# An antibody Fv against a Flavobacteriaceae thioredoxin reductase

The target was a thioredoxin reductase from Flavobacteriaceae, possibly just one domain of it.

Target sequence: MNTIDLYGADWCPDCQRAKAYLKENNIDFNFVDVDLDKEATAKVEDINKGKRIIPTIIINEKPYTNPDNSVLASVLGINEQGRVILYGADWCPDCQRAKVFTR

Starting Fv: VH: QVQLVQSGAEVKKPGSSVKVSCKASGGSFSNYMISWVRQAPGQGLEWMGGIYFVTGYANYAQKFQGRVTITADESTSTAYMELSSLRSEDTAVYYCARLRKKIRALDFWGQGTLVTVSS VL: DIVMTQSPDSLAVSLGERATINCKSSQSLRDLFYEKDVLAWYQQKPGQPPKLLIYWASTRASGVPDRFSGSGSGTDFTLTISSLQAEDVAVYYCQQHLHEDGTFGQGTKVEIK

Computed backbone of the complex, before any changes:
Amino acid sequence: MNTIDLYGADWCPDCQRAKAYLKENNIDFNFVDVDLDKEATAKVEDINKGKRIIPTIIINEKPYTNPDNSVLASVLGINEQGRVILYGADWCPDCQRAKVFTR
Amino acid sequence: QVQLVQSGAEVKKPGSSVKVSCKASGGSFSNYMISWVRQAPGQGLEWMGGIYFVTGYANYAQKFQGRVTITADESTSTAYMELSSLRSEDTAVYYCARLRKKIRALDFWGQGTLVTVSS
Amino acid sequence: DIVMTQSPDSLAVSLGERATINCKSSQSLRDLFYEKDVLAWYQQKPGQPPKLLIYWASTRASGVPDRFSGSGSGTDFTLTISSLQAEDVAVYYCQQHLHEDGTFGQGTKVEIK
């Protein structure tokens, strides 16, 4: 089980992207609002050499500074190709095939 | 009962500065931003910026970058907005308003401070 | 920069009739995590500061009469006053706060016909 602390703010577009990605993949996390928490802000600045860079996401005690979704997928074991788009019965009326989307 | 009480009206000359205060009372403001919004005569509302009391973090609309400074004194629950290099176009009513972060809306407003810039 | 455009600029409505105000944003106001549109409506009566009416596009603020309702999503939003009262004469503003720099629409003046 992963321990995930997301240091960020609700108005930040990169925070919005990361939070939506985690939710989409059914990954729970603890949100820490850096606008309202001096200690959280200090921690983010310490991690980022004095800069308030958000989101800063701590996964199992390891910090990631503004990780994109591919980094999150790699670290959390999210297989984006595992979002298999299944072919319907359009080509086989008598079979119940799972739909598969390739891209 | 939550109140935001602003300083009184001011008359200023072009090129000078004005500092408007906004004192918060009647509740906790640790989880809120104080935003500043102005309204020129006969015009609409214009967001200028805001500050969080707890962290002192301030953000500004790009239009006012370099001319506005927003500060807060947590011990007195008072926020300040200072606008420099005043022009006649800065004549407006200046409001402070509390942003309730959970809903991202301005749920309580001060009475407004008229600033008149004239030669 | 999210631009908020209201229509009409003004309208006159008879007492007890419906008033409809539209607000359009230059980009979607949807917060994908909370699945909410971050759009607020304010009422400003003559000589008074603005007052919050609606947040999250459709949620009435505490103490706001049932005749005020908000609807819409994404980029197109509507404030409806189902039965206009005399005390509803005001200018109405929409505001986005999806981003920290909340921008307002230009306002819609509502008058009694």
């Amino acid at each position: 089980m992963n321990t995930i602390d997301l240091y960020g703010a609700d108005w930040c577009p990169d925070c919005q992207r990361a939070k939506a990605y985690l939710k989409e993949n059914n990954i729970d996390f603890n949100f820490v609002d850096v606008d309202l928490d001096k200690e959280a802000t200090a921690k983010v600045e310490d991690i980022n050499k004095g800069k308030r860079i958000i989101p800063t996401i701590i996964i199992n005690e390891k910090p990631y500074t503004n990780p994109d979704n591919s980094v999150l997928a790699s670290v959390l074991g999210i297989n984006e190709q595992g979002r298999v788009i299944l072919y319907g019965a359009d080509w086989c009326p008598d079979c119940q095939r799972a739909k598969v989307f390739t891209r | 009962q939550v109140q935001l009480v602003q300083s009184g009206a001011e008359v200023k000359k072009p090129g000078s500065s004005v500092k408007v205060s906004c004192k918060a009372s009647g509740g906790s403001f640790s989880n809120y931003m104080i935003s500043w919004v102005r309204q020129a005569p006969g015009q609409g509302l214009e967001w200028m910026g805001g500050i969080y009391f707890v962290t002192g973090y301030a953000n500004y609309a790009q239009k006012f970058q370099g001319r506005v400074t927003i500060t807060a004194d947590e011990s007195t629950s008072t926020a300040y907005m200072e606008l420099s290099s005043l022009r006649s176009e800065d004549t407006a009513v200046y409001y402070c308003a509390r942003l309730r972060k959970k809903i991202r809306a301005l749920d309580f407003w001060g009475q407004g401070t008229l600033v008149t810039v004239s030669s | 920069d999210i631009v908020m455009t209201q229509s009409p600029d003004s309208l006159a409505v008879s007492l007890g009739e419906r008033a409809t105000i539209n607000c359009k944003s230059s980009q979607s106001l949807r917060d994908l995590f909370y699945e909410k549109d971050v759009l607020a409506w304010y009422q400003q009566k003559p000589g008074q500061p603005p007052k919050l009416l609606i947040y999250w596009a459709s949620t009435r603020a505490s103490g706001v009469p049932d005749r005020f309702s908000g609807s819409g999503s994404g980029t197109d939003f509507t404030l409806t006053i189902s039965s206009l009262q005399a005390e509803d004469v005001a200018v109405y503003y929409c505001q986005q706060h999806l981003h920290e720099d909340g921008t307002f629409g230009q306002g819609t003046k509502v008058e009694i016909k």

The site combined helical residues, including Pro13, Gln16, Lys19 and Lys23, with an acidic patch (Asp10, Asp33, Asp35) and nearby Trp11, Phe29, Leu36 and Arg52. Binder residues carry H: for heavy or L: for light, numbered sequentially along each chain; target residues have no prefix. All structures and outcomes here were computed, not measured. The baseline means the best design so far.

Variant 1. Our model estimated that L:F33G diminished binding. In CDR-L1, L:Phe33 had rested against Lys19, Lys23 and Phe29, with a backbone hydrogen bond to Lys23. Glycine only grazed the target, and the salt bridge from L:Glu35 to Lys23 disappeared. The ring probably anchored the loop against the lysines' greasy stems. The baseline stayed.

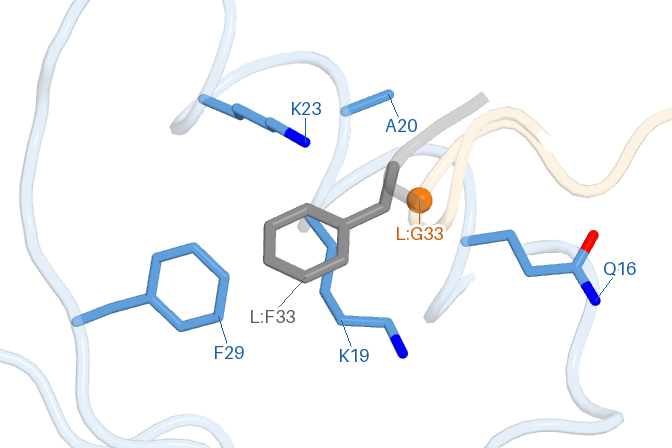
L:F33G near Lys19, Lys23 and Phe29, with the old side chain gray, the new one orange and target residues blue. Throughout, dashed lines are the polar contacts of just the one model drawn; the text follows the consensus of the predictions, so the two can differ.

Variant 2. With H:V54A, L:F33Y and L:H99F, the binder was predicted to hold the target more firmly. In CDR-H2, H:Ala54 kept Leu36 but gave up Lys38. L:Tyr33 preserved the phenylalanine's contacts, and in CDR-L3, L:Phe99 replaced histidine against Pro13. A less polar ring may suit proline, but no single swap could take the credit. All three entered the baseline.

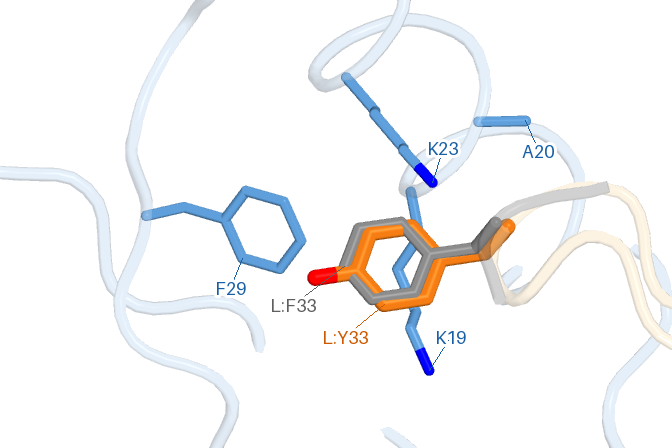
L:F33Y beside Lys19, Ala20, Lys23 and Phe29.

Variant 3. Scoring placed H:Y57H above the baseline in predicted binding. This CDR-H2 tyrosine had leaned on Arg52 and hydrogen-bonded to it. Histidine did both, while adding a hydrogen bond to Asp35 and contact with Thr41; H:Lys101 in CDR-H3 traded its Asp35 salt bridge for one with Asp10. Imidazole can donate and accept hydrogen bonds, which plausibly suited a spot between opposite charges. The swap was kept.

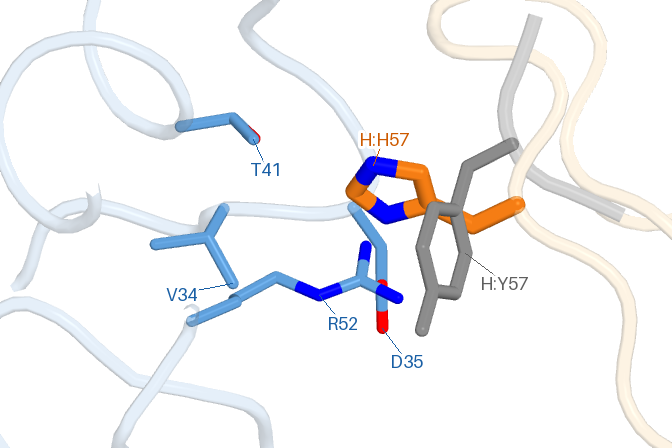
H:Y57H among Val34, Asp35, Thr41 and Arg52.

Variant 4. For predicted binding, L:Y33I was very harmful. Isoleucine retained the contacts with Lys19 and Lys23 but lost Ala20 and Phe29, and across the interface H:His57 let go of Asp35 and Thr41. Hydrophobicity alone seemed insufficient here: a short, branched chain lacks a ring's reach. The swap was dropped.

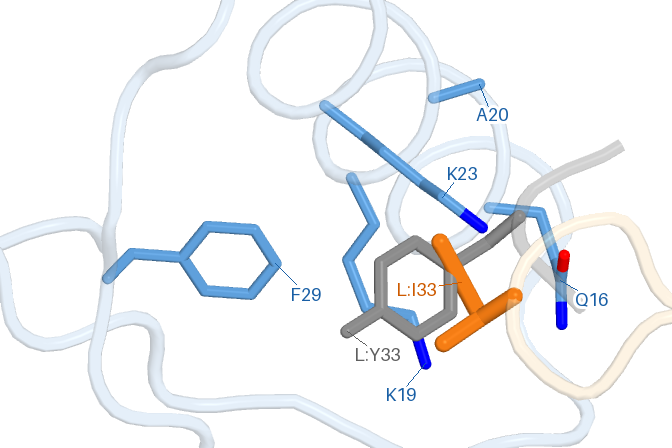
L:Y33I with Gln16, Lys19, Ala20, Lys23 and Phe29.

Variant 5. Our model estimated that H:Y52F, L:Y33F and L:F99W together sharply diminished binding. H:Phe52 in CDR-H2 and L:Trp99 each added contact with Trp11, while L:Phe33 lost Ala20 and the backbone of L:Leu98 lost its hydrogen bond to Gln16. The bulkier tryptophan may have displaced CDR-L3, although the swaps were not separated. None was kept.

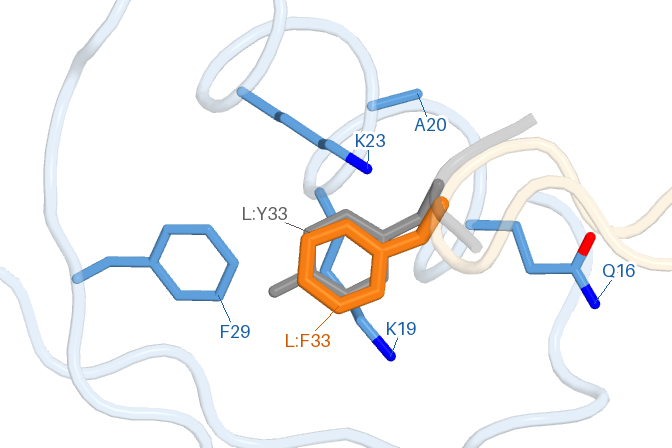
L:Y33F facing Lys19, Ala20, Lys23 and Phe29.

Variant 6. With H:Y32F, L:Y34F and L:F99D, the modelled binder held the target far less firmly. H:Phe32 in CDR-H1 lost a faint touch on Leu36, and L:Phe34 lost the tyrosine's hydrogen bond and packing with Asp10. L:Asp99 left Pro13 and Gln16, and H:His57 lost its hydrogen bonds. A small charged group is a poor cover for proline, which may have contributed. The baseline stood.

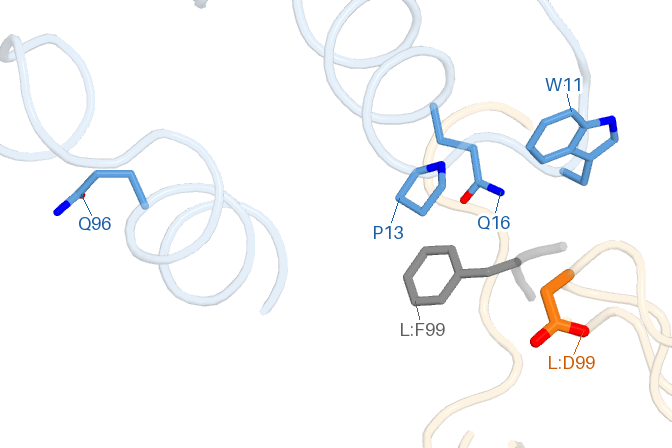
L:F99D near Trp11, Pro13 and Gln16.

Variant 7. Scoring put L:L98V about level with the baseline in predicted binding. Both residues hydrogen-bonded to Gln16 through the CDR-L3 backbone, which probably explains why shortening the side chain mattered little. Leucine was retained.

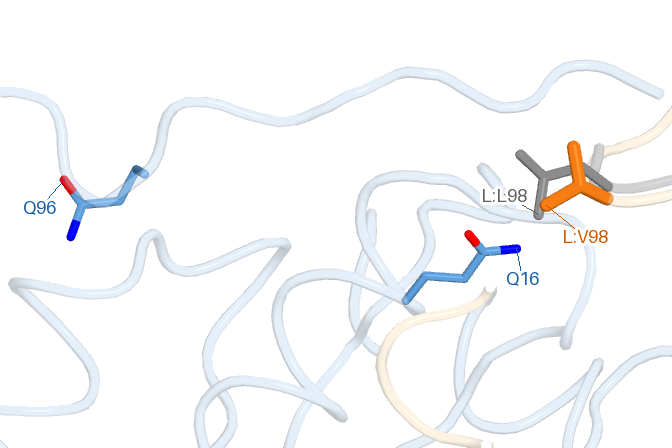
L:L98V beside Gln16 and Gln96.

Variant 8. For computed binding, L:F99I was harmful. Phenylalanine had lain against Pro13 and Gln16, whereas isoleucine merely brushed Trp11, and H:Lys101 lost its salt bridge to Asp10. This lone swap suggested that Pro13 favored a flat aromatic face over a branched aliphatic group. L:Phe99 stayed.

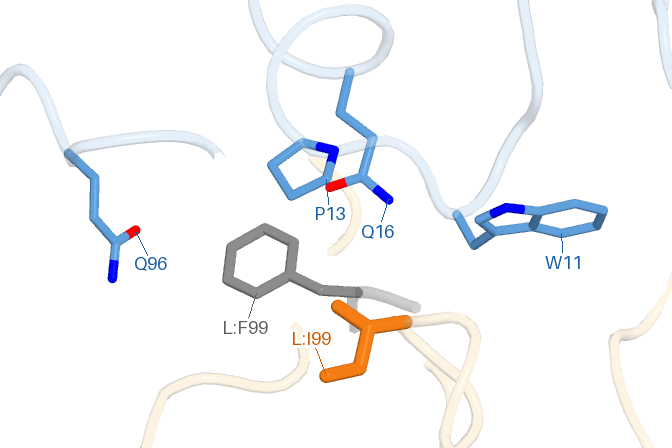
L:F99I with Trp11, Pro13 and Gln16.

Variant 9. Our model estimated that L:R30L with L:Y33F left binding essentially unchanged. Neither residue at L:30 made steady contact. L:Phe33 gave up Ala20 but kept Lys19, Lys23 and Phe29, so the ring apparently mattered more than the hydroxyl. That also made L:Y33F an unlikely main cause of the decline in variant 5. Neither swap was adopted.

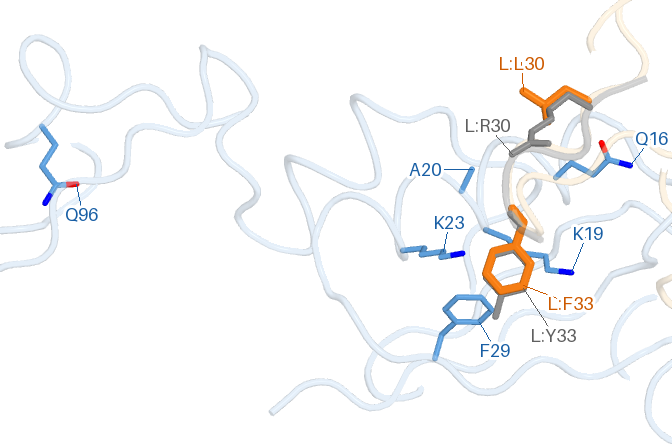
L:Y33F and L:R30L, with Gln16, Lys19, Lys23 and Phe29 among the residues drawn.

Variant 10. With H:F53P and L:Y34E, the binder was expected to hold the target more firmly. Position H:53 made no steady contact before or after, and L:Glu34 gave up the tyrosine's hold on Asp10. Elsewhere, H:Arg104 in CDR-H3 settled against Asp10 and L:Asp31 gained a hydrogen bond to Gln16, while H:Tyr52 lost Leu36 and H:Lys101 lost packing against Asp33. The swapped residues' own contacts did not explain the gain; altered loop shape was one possibility. Both joined the baseline.

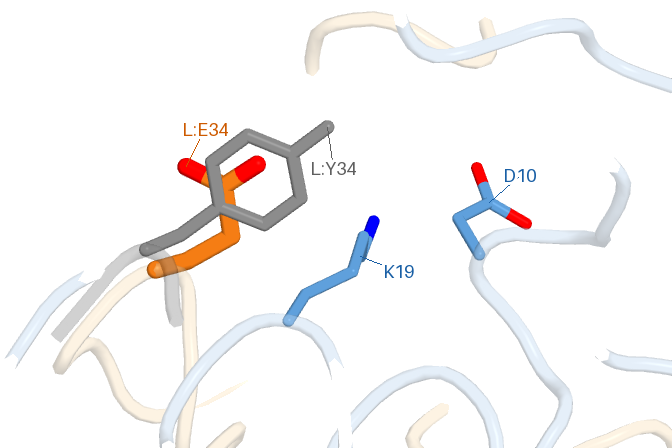
L:Y34E near Asp10 and Lys19.

Variant 11. Scoring left H:S28T, H:H57R and H:I103T together roughly level with the baseline in predicted binding. Neither H:28 nor H:103 engaged the target steadily, before or after. H:Arg57 replaced histidine's hydrogen bonds with a salt bridge to Asp35 and reached Trp11, but sat close to the positive Arg52, and H:Thr55 lost Leu36 and Asp37. Gains and losses may have cancelled. The baseline was unchanged.

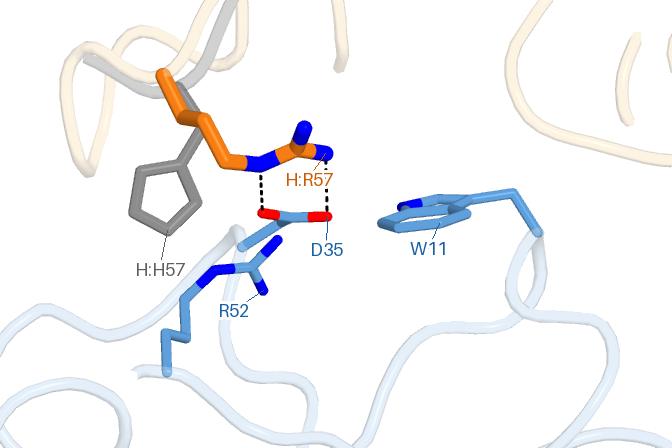
H:H57R near Trp11, Asp35 and Arg52, with the old binder laid onto the new pose.

Variant 12. For predicted binding, L:D31I with L:L32I was severely harmful. L:Asp31 had nestled against Gln16 and hydrogen-bonded to it, while L:Leu32 had only skimmed Gln16 and Ala20. Neither isoleucine made steady contact, and L:Glu35 lost its salt bridge to Lys23. Losing a polar partner for the glutamine was a plausible cause, though not isolated. Both swaps were discarded.

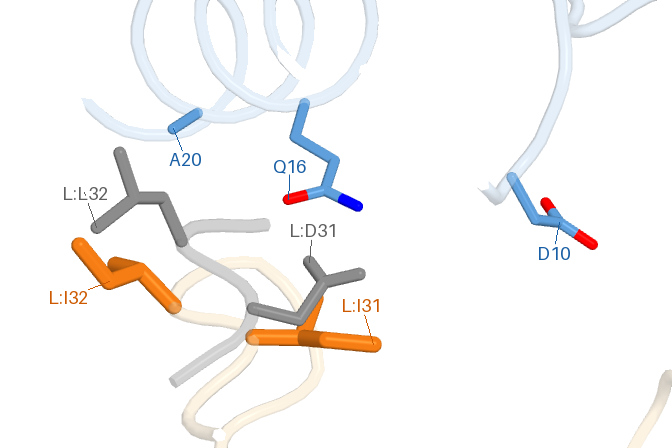
L:D31I and L:L32I near Asp10, Gln16 and Ala20.

Variant 13. Our model estimated that L:D31G greatly diminished binding. Glycine lost the hydrogen bond to Gln16 and scarcely reached it. The backbones of L:Leu32 and L:Tyr33 bonded to Gln16 instead, but H:His57 lost Asp35 and Thr41, and H:Thr55 lost Lys38. The aspartate thus mattered in its own right, perhaps by positioning CDR-L1 and with it the whole Fv. It was retained.

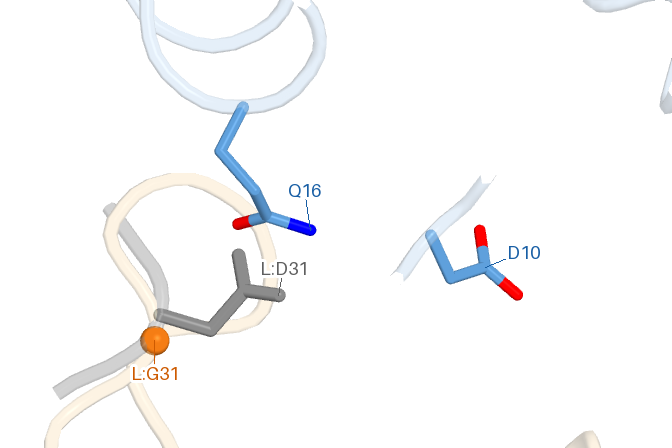
L:D31G beside Asp10 and Gln16.

Variant 14. With H:Y52H, L:L32D and L:F99Y, the binder was predicted to hold the target much less firmly. H:His52 still met Asp35, L:Tyr99 still met Pro13, and L:Asp32 only brushed Ala20. However, H:His57 lost Asp35 and Thr41, H:Lys101 switched from Asp10 to Asp35, and L:Glu100 came near the like-charged Asp35. These indirect changes could not be traced to one swap. The baseline remained.

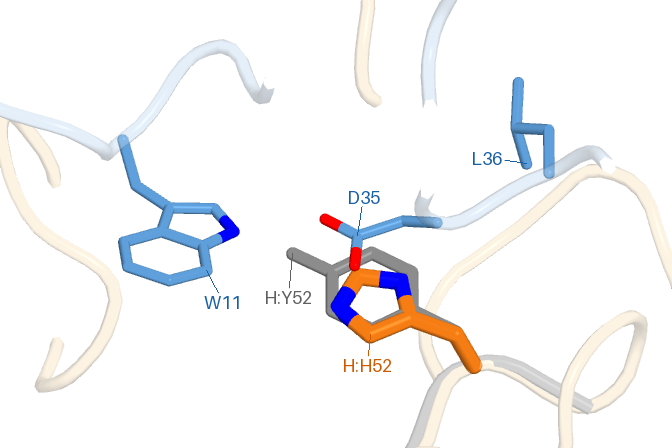
H:Y52H with Trp11, Asp35 and Leu36.

Variant 15. Scoring placed L:Y33R, L:L98K and L:F99Y together far below the baseline in predicted binding. The old residues had engaged the Lys19–Lys23 patch, Gln16 and Pro13, respectively. The model could not place this variant reliably, so its new contacts were unknown. Arginine beside Lys19 and Lys23 might have been repelled, but that was only conjecture. The swaps were dropped.

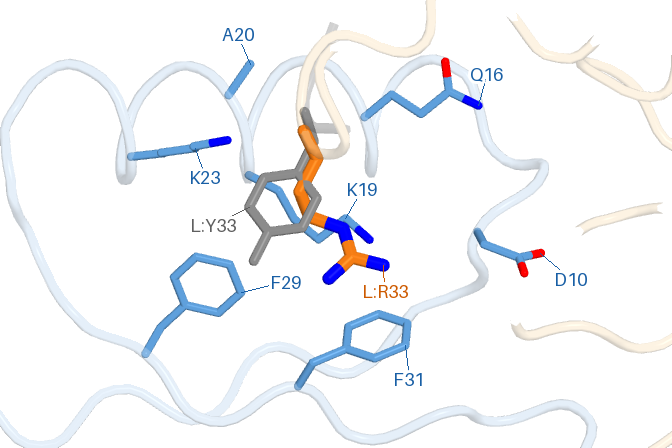
L:Y33R near Lys19, Lys23 and Phe29, with the variant laid onto the earlier design's pose.

The best design overall was variant 10, carrying H:F53P, H:V54A, H:Y57H, L:F33Y, L:Y34E and L:H99F. Its predicted binding was far better than the start's, and its interface was modelled with confidence.

Final Fv: VH: QVQLVQSGAEVKKPGSSVKVSCKASGGSFSNYMISWVRQAPGQGLEWMGGIYPATGHANYAQKFQGRVTITADESTSTAYMELSSLRSEDTAVYYCARLRKKIRALDFWGQGTLVTVSS VL: DIVMTQSPDSLAVSLGERATINCKSSQSLRDLYEEKDVLAWYQQKPGQPPKLLIYWASTRASGVPDRFSGSGSGTDFTLTISSLQAEDVAVYYCQQHLFEDGTFGQGTKVEIK

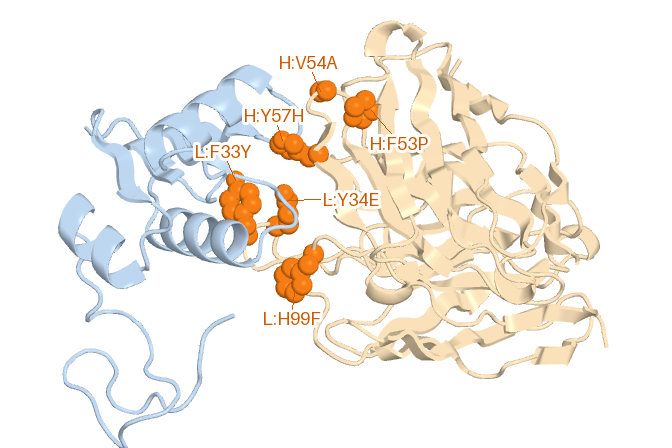
The whole final complex, with the target pale blue, the binder pale orange and side chains that differ from the start as orange spheres.

On the light chain, the predictions favored tyrosine or phenylalanine at L:33 against Lys19, Lys23 and Phe29, aspartate at L:31 for Gln16, and phenylalanine at L:99 over Pro13. L:98 bonded through its backbone and accepted leucine or valine. On the heavy chain, they favored histidine at H:57 between Asp35 and Arg52, with arginine apparently tolerated.

The final model also relied on positions never varied: positive H:Lys101 and H:Arg104 at the acidic patch, H:Thr55 along Asp35 to Lys38, L:Glu35 opposite Lys23, and L:Glu100 against Trp11.

The predictions argued against glycine or isoleucine at L:33, glycine at L:31 and isoleucine at L:99. Replacing H:Tyr52 or L:Leu32, or putting tryptophan, tyrosine or aspartate at L:99, fared badly only in combinations, so those cautions were less certain.